Mutational analysis of a nanobody designed against a Leeuwenhoekiella DUF192 protein

The starting design is a 123-residue nanobody (VHH) that sits across a helix and the neighboring loops and strands of its target, a DUF192 domain-containing protein from Leeuwenhoekiella. All structures and binding outcomes here are computed, and none has been checked by experiment. Residues are numbered sequentially along each chain, without an antibody numbering scheme.

Target sequence: MLKKAFLLLTLVLSLISCKNKEAEPNEISQEEITFTQDGKLQIIKENQEKVFLNIEVAETEYETETGLMYRESMAQNRAMLFIFDDERPHNFYMKNTYIPLDLFFITKDKTIATIIENAKPMDETSLPSKVPVMYVLETNAGIAELWDIKEGDKVDWKLMR

Starting nanobody sequence: QVQLQESGGGLVQAGDSLRLSCAASGRPVITYVLGWFRQAPGKEREFVAASFVVNYYADSVKGRFTISRNNAKNTVYLQMNSLKPEDTAVYYCVASPIRRKFSPSDPDDYKYWGQGTQVTVSS

The two are predicted to dock like this:
């Protein structure tokens, strides 16, 4: 995914287009949440192929409850990693979330246990981990299918802090 | 450019209830953290409650105070039940636009502050 030139071109166009689409008089620009890279993550498939993502990390209650809410887009090589303080079942949802997402629920030993693909924007229906997990990775929808990521694949990351 | 105006303060007796309101103007606040801090004489500002995706409360007010918001009216409320003399303070409405890193209990994280409304709880 990150190895494809299409991602870089799409990212540049979307950033430029967002700033040039104001048409209404007296419109006040909203503050935009910008990506702040907290680390690098790799998904290690059973066949040893690796998928690389640049991640933001959500750890505090504010960060985990807010997540990717209100963001208009995310580059295909970016994701958010949620880090909890204990391994337990988690329920996510797409409240206030405009970006279609794939969700990867990850156990304490950094194994993907549950994948929910193509989570629907603004849908408040529960998206359960189904088993205890300690981490959740949110990517753009379609990443699991594109890279054939499966339950049992491993995840590893390095934080820039 | 957000302006905040508190109302609903006053003098009450211990055990009474009081409801504070804060009207925001200048911008829609649906993507803002809205909250309340208080300051008693001679003390530092103390976090009371904040409302965003979820609500946050100081331990000293959990179970007694309830924060709520009405995004259509650009207003945040603080319902204060079972008031105690130690709740006596000037109560400030606060607001911050959404940010990735934010601590609801840190007064320095809030960009906008109201003028305050006095709440006095007599014993």
């Amino acid at each position: 995914m990150l190895k494809k030139a299409f991602l870089l071109l799409t990212l540049v166009l979307s950033l430029i287009s967002c700033k040039n689409k104001e048409a209404e008089p007296n419109e006040i620009s909203q503050e935009e949440i910008t990506f702040t890279q907290d680390g690098k993550l790799q998904i290690i498939k059973e066949n040893q192929e690796k998928v690389f993502l640049n991640i933001e990390v959500a750890e505090t209650e504010y960060e985990t409850e807010t997540g990717l809410m209100y963001r208009e887009s995310m580059a295909q090589n970016r994701a958010m990693l949620f880090i909890f303080d204990d391994e337990r079942p988690h329920n996510f949802y797409m409240k206030n979330t405009y970006i279609p997402l794939d969700l990867f629920f990850i156990t304490k030993d950094k194994t993907i246990a549950t994948i929910i693909e193509n989570a629907k924007p603004m849908d408040e229906t529960s998206l359960p981990s189904k088993v205890p997990v300690m981490y959740v990775l949110e990517t753009n929808a379609g990443i699991a299918e594109l890279w054939d990521i499966k339950e049992g694949d491993k995840v590893d990351w390095k934080l820039m802090r | 450019q957000v302006q905040l105006q508190e109302s609903g303060g006053g003098l009450v007796q211990a055990g009474d209830s009081l409801r504070l309101s804060c009207a925001a103007s200048g911008r829609p606040v649906i993507t803002y953290v809205l909250g309340w801090f208080r300051q008693a004489p001679g003390k530092e500002r103390e976090f009371v409650a904040a409302s965003f995706v979820v609500n946050y409360y100081a331990d000293s007010v959990k179970g007694r105070f309830t924060i709520s918001r009405n995004n259509a009216k650009n207003t945040v409320y603080l319902q204060m039940n079972s008031l105690k003399p130690e709740d006596t303070a000037v109560y400030y409405c606060v607001a911050s636009p959404i940010r990735r890193k934010f601590s609801p209990s840190d007064p320095d994280d809030y960009k906008y502050w109201g003028q305050g409304t006095q709440v006095t709880v007599s014993s």

The target helix presents E61, Y62, E63, E65 and T66, followed by a loop carrying M69, Y70 and R71. From the binder's CDR2, F52 rests against target Y62, T66 and Y70, V53 against E65 and M69, V54 against E65, and Y56 against E61 and Y62. In CDR1, R27 hydrogen-bonds to the backbone of target S29, and T31 touches target Y70.

In CDR3, P97 meets target E31, and I98 lies against target I33, T66 and Y70. The backbone of R99 hydrogen-bonds to target Y62, which F102 and P104 also touch. R100 forms salt bridges with target D38 and E56, and K101 with D38 and E63. Each mutant is built from and compared with the incumbent, the best design so far.

Mutant 1. T31E and Y56H, within the binding region of the nanobody, are predicted to strongly disfavor binding. In the incumbent, T31 touches target Y70, and Y56 covers target E61 and Y62. The mutant cannot be placed reliably on the target, so its contacts are unknown. A new negative charge may suit this acidic surface poorly, and histidine offers a smaller ring than tyrosine, but the two effects cannot be separated.

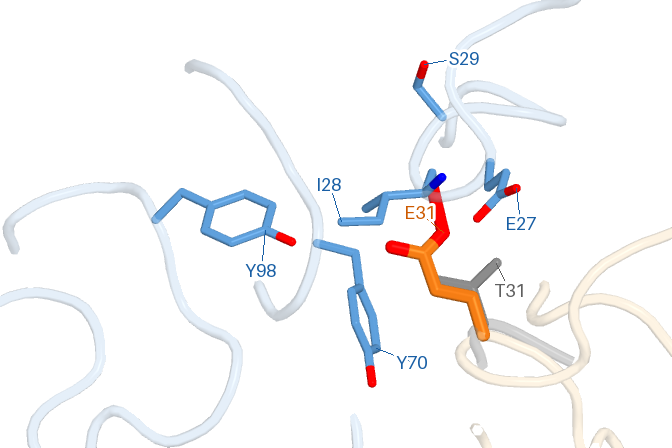
Binder mutation T31E near target E27, I28, S29 and Y70, with the old side chain in gray, the new one in orange and target residues in blue. In every panel, a dashed line is a polar contact in that particular model; the text counts only contacts that most of the models share.

Mutant 2. I98R against this target: a probable large impairment. The isoleucine lies against target I33, T66 and Y70. The arginine keeps I33 and Y70 and adds a hydrogen bond to the Y70 backbone, but no longer reaches T66. In this setting, the new bond apparently does not repay the cost of fitting a long, charged side chain into a largely nonpolar site. The starting design remains the incumbent.

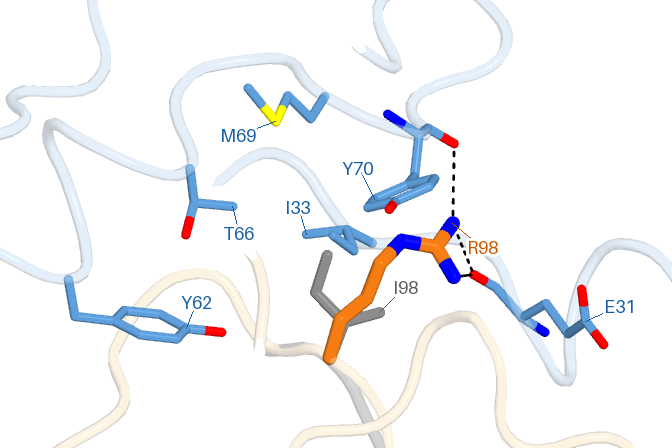
Binder mutation I98R among target I33, Y62, T66, M69 and Y70.

Mutant 3. The CDR3 mutation P97A is predicted to leave binding about as it is. The proline rests against target E31, which the smaller alanine only grazes, while binder P28 gains contact with target I28. Either the proline ring contributes little or the new CDR1 contact offsets its loss. The mutation is not carried forward.

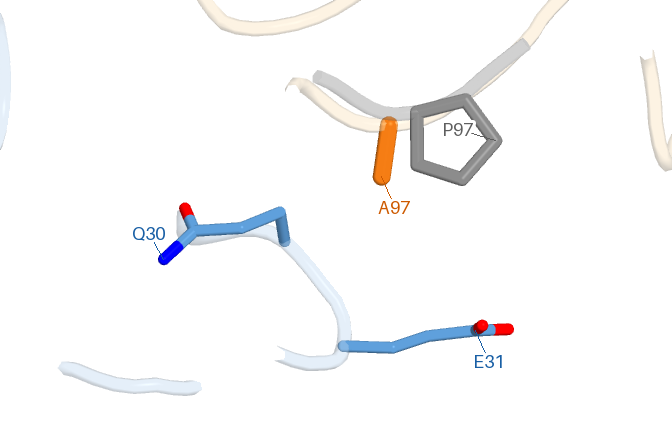
Binder mutation P97A beside target Q30 and E31.

Mutant 4. P97L, compared with the incumbent, produces much looser predicted binding. The leucine trades proline's contact with target E31 for contacts with I28 and E32, and binder I98 comes away from target T66. Since alanine is tolerated here, the likelier problem is added bulk, which may disturb the fit between CDR3 and the target loop.

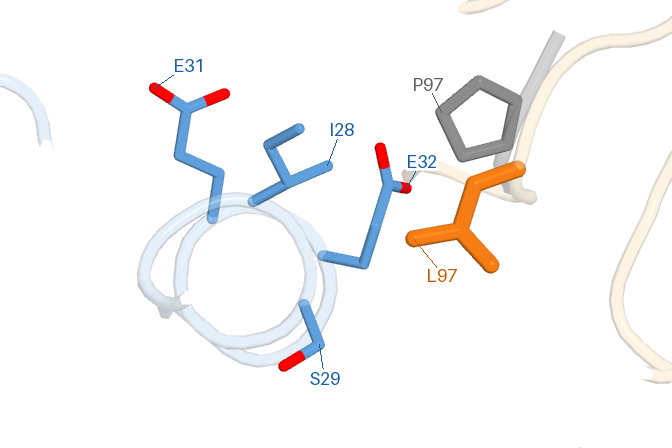
Binder mutation P97L with target I28, S29, E31 and E32.

Mutant 5. The combined R99Y and R100S change is predicted to hurt binding severely. R99 contacts target Y62 through its backbone, whereas R100 pairs with target D38 and E56 and hydrogen-bonds to the V57 backbone. No dependable binding mode emerges for the mutant. Serine is too short and lacks the charge to replace those interactions, a plausible cause, although the tyrosine may also contribute.

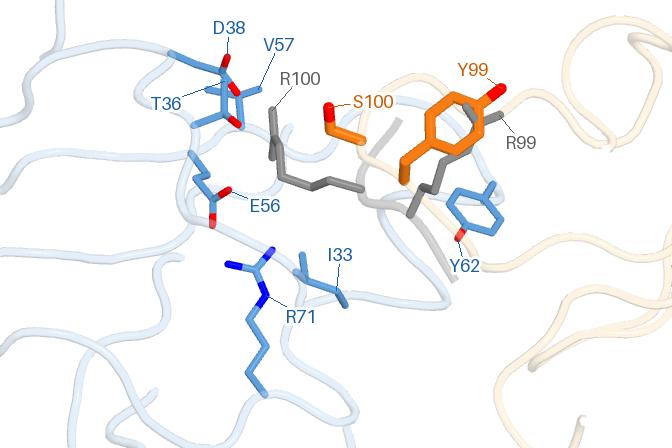
Binder mutations R99Y and R100S, laid onto the incumbent's pose, with target D38, E56, V57, Y62 and R71.

Mutant 6. R27W and Y56A, in the binder's CDR1 and CDR2, are predicted to disfavor binding. The hydrogen bond from R27 to the target S29 backbone disappears, as does the cover that Y56 gives target E61 and Y62. Neither replacement holds a consistent contact. Binder F52 also leaves target Y70, and I98 leaves I33 and T66, suggesting that changes at the edge loosen the center of the interface.

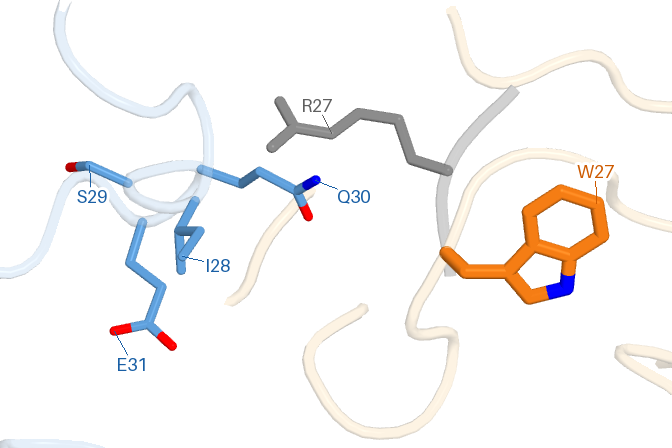
Binder mutation R27W near target I28, S29, Q30 and E31.

Mutant 7. I30F with R100Y against this target: a probable large impairment. I30 only brushes target Y70 in the incumbent, while R100 bridges target D38 and E56. The mutant's position on the target is uncertain. As in mutant 5, the charge facing the acidic strands is removed, which supports a role for R100, though a bulky ring at binder position 30 could be harmful in itself.

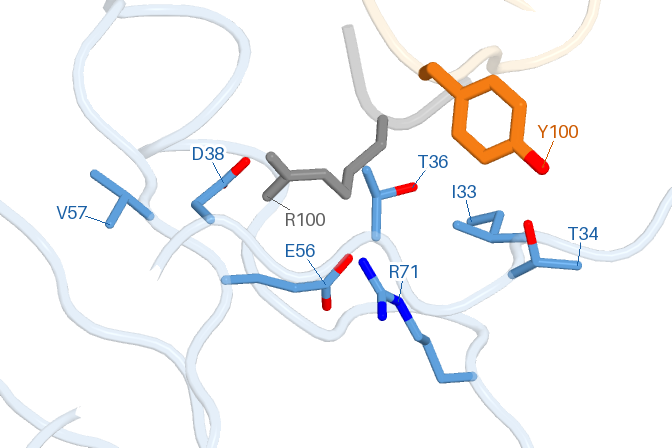
Binder mutation R100Y, laid onto the incumbent's pose, with target T36, D38, E56, V57 and R71.

Mutant 8. The CDR3 mutation P104G is predicted to weaken binding greatly. The proline sits against target Y62, and the glycine makes no lasting contact with the target. Proline offers a nonpolar face to aromatic rings and also restricts the backbone. Glycine does neither, so the cost may reflect both lost packing and a more mobile CDR3.

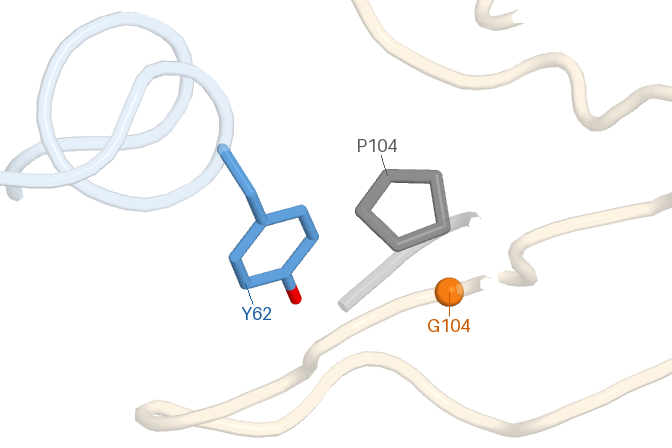
Binder mutation P104G beside target Y62.

Mutant 9. I98D, relative to the incumbent, produces much looser predicted binding. The isoleucine's contacts with target I33, T66 and Y70 give way to a complex with no well-defined arrangement. Aspartate is short and costly to strip of water, so it probably cannot cover this nonpolar patch, and nearby target glutamates may repel it.

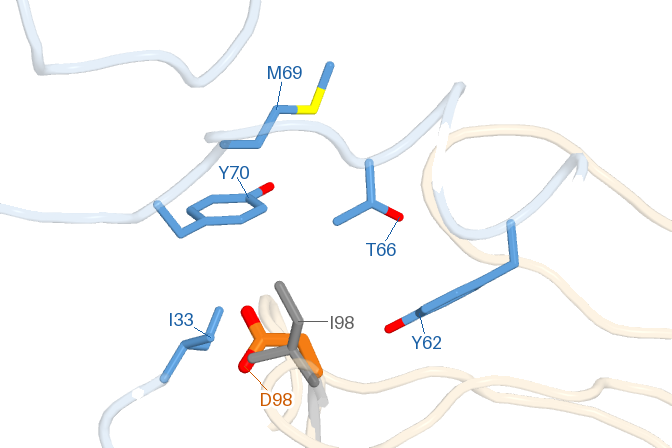
Binder mutation I98D, laid onto the incumbent's pose, among target I33, Y62, T66, M69 and Y70.

Mutant 10. The K101V change is predicted to hurt binding severely. The lysine lies along target E63 and forms salt bridges with it and with D38. With valine, the binder has no trustworthy placement. Because this mutation is made alone, it directly shows the importance of the position, most likely because a long, positive side chain is needed to reach these carboxylates.

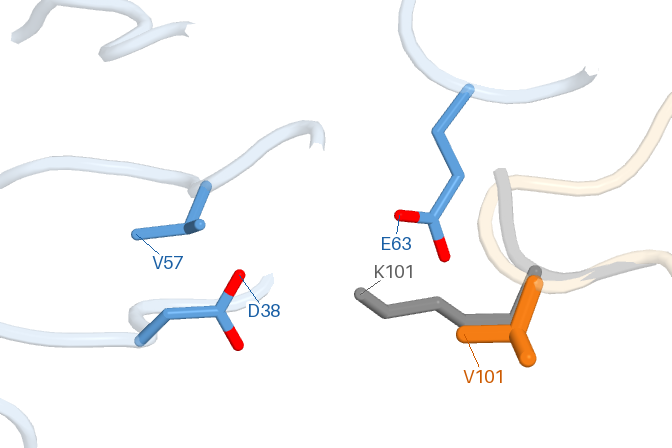
Binder mutation K101V, laid onto the incumbent's pose, with target D38, V57 and E63.

Mutant 11. V54R, within the binding region of the nanobody, is predicted to strongly disfavor binding. The valine rests on target E65, whereas the arginine lies against both E61 and E65 and forms salt bridges with them. These contacts look favorable and do not explain the result. Charge pairing with the helix is evidently no guarantee of a better design, and the starting sequence remains the incumbent.

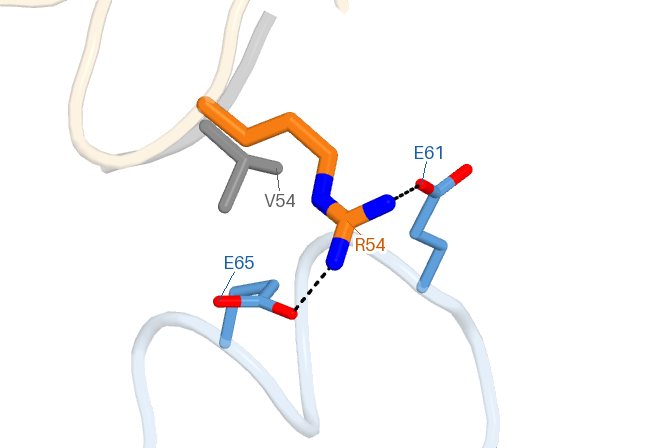
Binder mutation V54R facing target E61 and E65.

Mutant 12. T31P with I98L against this target: a probable improvement. The proline keeps threonine's contact with target Y70, and the leucine keeps I33 and Y70 while giving up T66. The gains appear elsewhere in CDR1, where R27 forms backbone-to-backbone hydrogen bonds with target N26 and I28, and V29 settles against target E27. Proline may hold CDR1 in a shape that pairs with this target loop, though this mutant cannot apportion the credit. Both mutations are carried forward in the new incumbent.

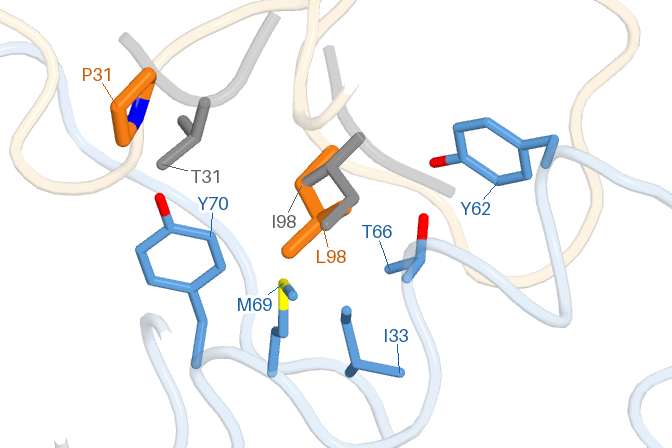
Binder mutations T31P and I98L with target I33, Y62, T66, M69 and Y70.

Mutant 13. P28T in CDR1 and R99H in CDR3 are together predicted to weaken binding. The histidine preserves the backbone hydrogen bond to target Y62, but the threonine does not maintain proline's contact with target I28. Binder R27 loses its backbone pairing with target N26 and I28, and V29 leaves E27. The losses cluster around P28T, although removing the charge of R99 may also matter.

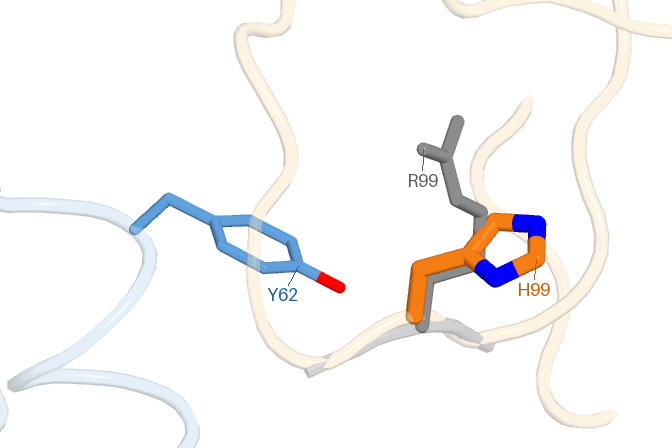
Binder mutation R99H beside target Y62, with the old binder laid onto the new pose.

Mutant 14. V33I with F52L, compared with the incumbent, produces much looser predicted binding. The isoleucine makes fuller contact with target Y62 than valine does. However, F52 lies against both Y62 and Y70, whereas leucine only skims Y62 and T66. Binder R100 gains contact with target T36, but R27 loses its bond to I28 and V29 leaves E27. Loss of the aromatic ring between the target tyrosines is a reasonable explanation, although F52L is not tested alone.

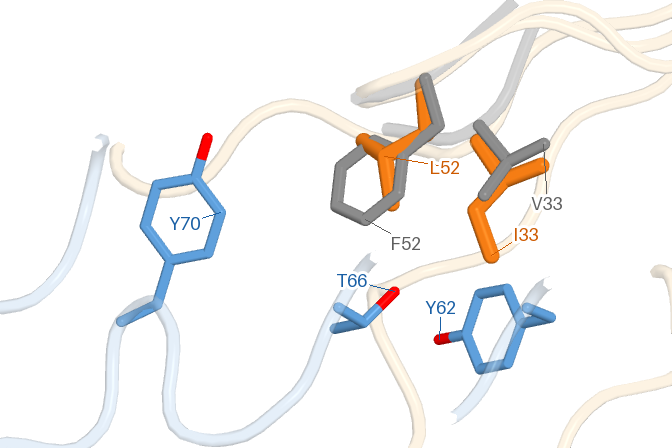
Binder mutations V33I and F52L with target Y62, T66 and Y70.

Mutant 15. The combined G26E and L98Y change is predicted to hurt binding. G26 lightly touches target N26 and I28, while the glutamate finds no stable partner. The tyrosine adds target Y62 and T66 to leucine's contacts with I33 and Y70, and the binder shifts. Binder V29 moves from target E27 to I28, R100 bonds to the T36 backbone and K101 gains a salt bridge with D38, but R27 loses its backbone pairing with N26 and I28. That loss may outweigh the gains, and either mutation could cause it.

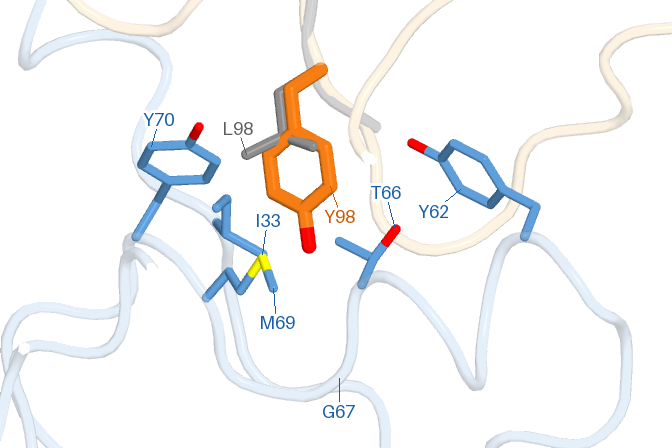
Binder mutation L98Y among target I33, Y62, T66, M69 and Y70.

Mutant 16. L98R, within the binder's CDR3, is predicted to favor binding. The leucine touches target I33 and Y70. The arginine keeps I33, leaves Y70 and hydrogen-bonds to the backbone of target E31, while binder I30 loses some packing against target Q30. This sequence differs from mutant 2 only in having P31, so the benefit of arginine depends on that proline. A reshaped CDR1 may position the target loop to accept the new bond. This mutant becomes the incumbent.

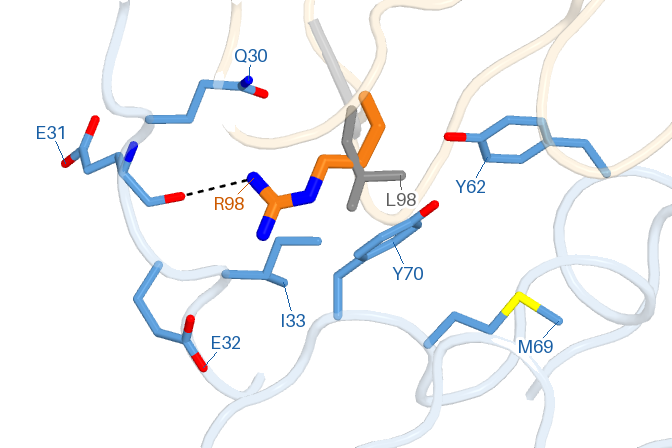
Binder mutation L98R with target Q30, E31, E32, I33 and Y70.

Mutant 17. I30L against this target: a probable large impairment. In the incumbent, I30 rests against target Y70, and its backbone hydrogen-bonds to target Q30. The leucine sustains neither contact, and binder R98 exchanges its bond to the E31 backbone for contact with Y70. The two isomers are equally large, so shape is the likely issue, with isoleucine's branch near the backbone perhaps keeping CDR1 aligned.

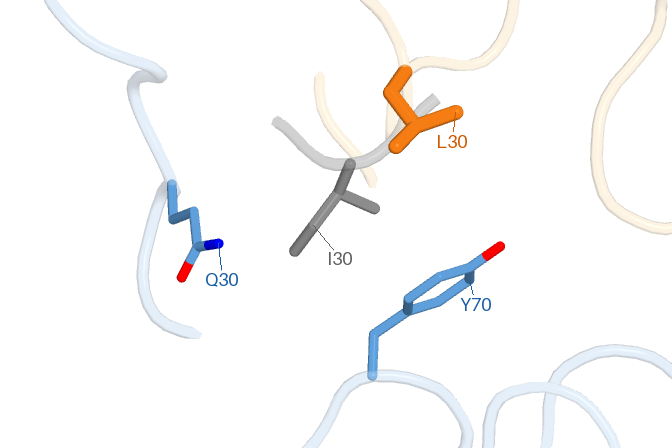
Binder mutation I30L with target Q30 and Y70.

Mutant 18. P31T in CDR1 and R98P in CDR3 are together predicted to weaken binding greatly. The threonine still touches target Y70, and the new proline meets I33 and Y70 but cannot donate arginine's hydrogen bond to E31. Binder R27 loses its backbone pairing with target N26 and I28, as does V29 with I28. This fits the idea that P31 organizes CDR1, although proline at position 98 may do its own damage. Neither mutation is kept.

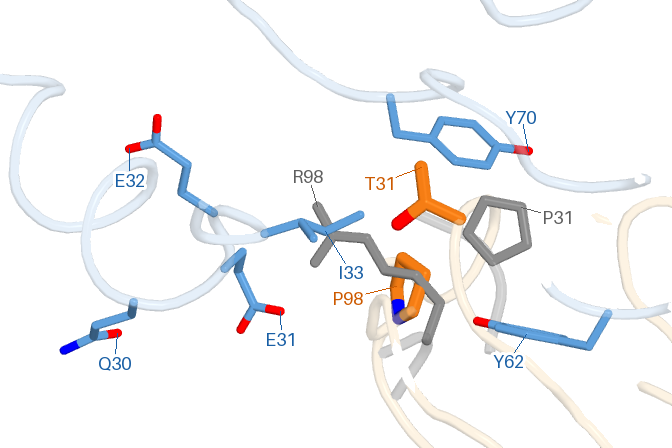
Binder mutations P31T and R98P with target Q30, E31, I33, Y62 and Y70.

The best design overall is mutant 16, which differs from the start by T31P and I98R. It is predicted to bind better than the starting design, and its interface is modelled with confidence.

Final nanobody sequence: QVQLQESGGGLVQAGDSLRLSCAASGRPVIPYVLGWFRQAPGKEREFVAASFVVNYYADSVKGRFTISRNNAKNTVYLQMNSLKPEDTAVYYCVASPRRRKFSPSDPDDYKYWGQGTQVTVSS

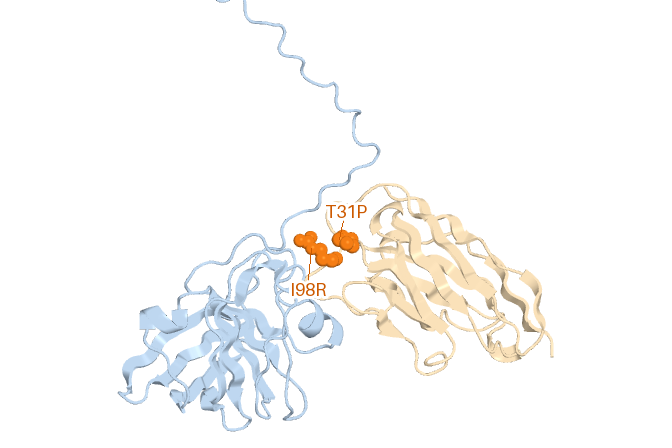
The whole final complex, with the target in pale blue, the binder in pale orange and the side chains that differ from the start as orange spheres.

For this target, the predictions favor long, positive side chains at binder positions 100 and 101, facing target D38, E56 and E63, with the clearest evidence for K101. They favor rings around target Y62 and Y70, supplied by binder F52, Y56, F102 and P104, although only P104 is tested alone and F102 is untested. They also favor a CDR1 that follows the target loop from N26 to Q30, with backbone hydrogen bonds from R27, V29 and I30, isoleucine at position 30 and proline at 31. With that proline present, arginine is preferred at binder position 98, where it touches target I33 and bonds to the E31 backbone.

The predictions argue against aspartate at binder position 98, or arginine there alongside T31. They also disfavor leucine at 30 or 97, glycine at 104, loss of charge at 100 or 101, and replacing the compact V54 with arginine, even though it pairs with target glutamates.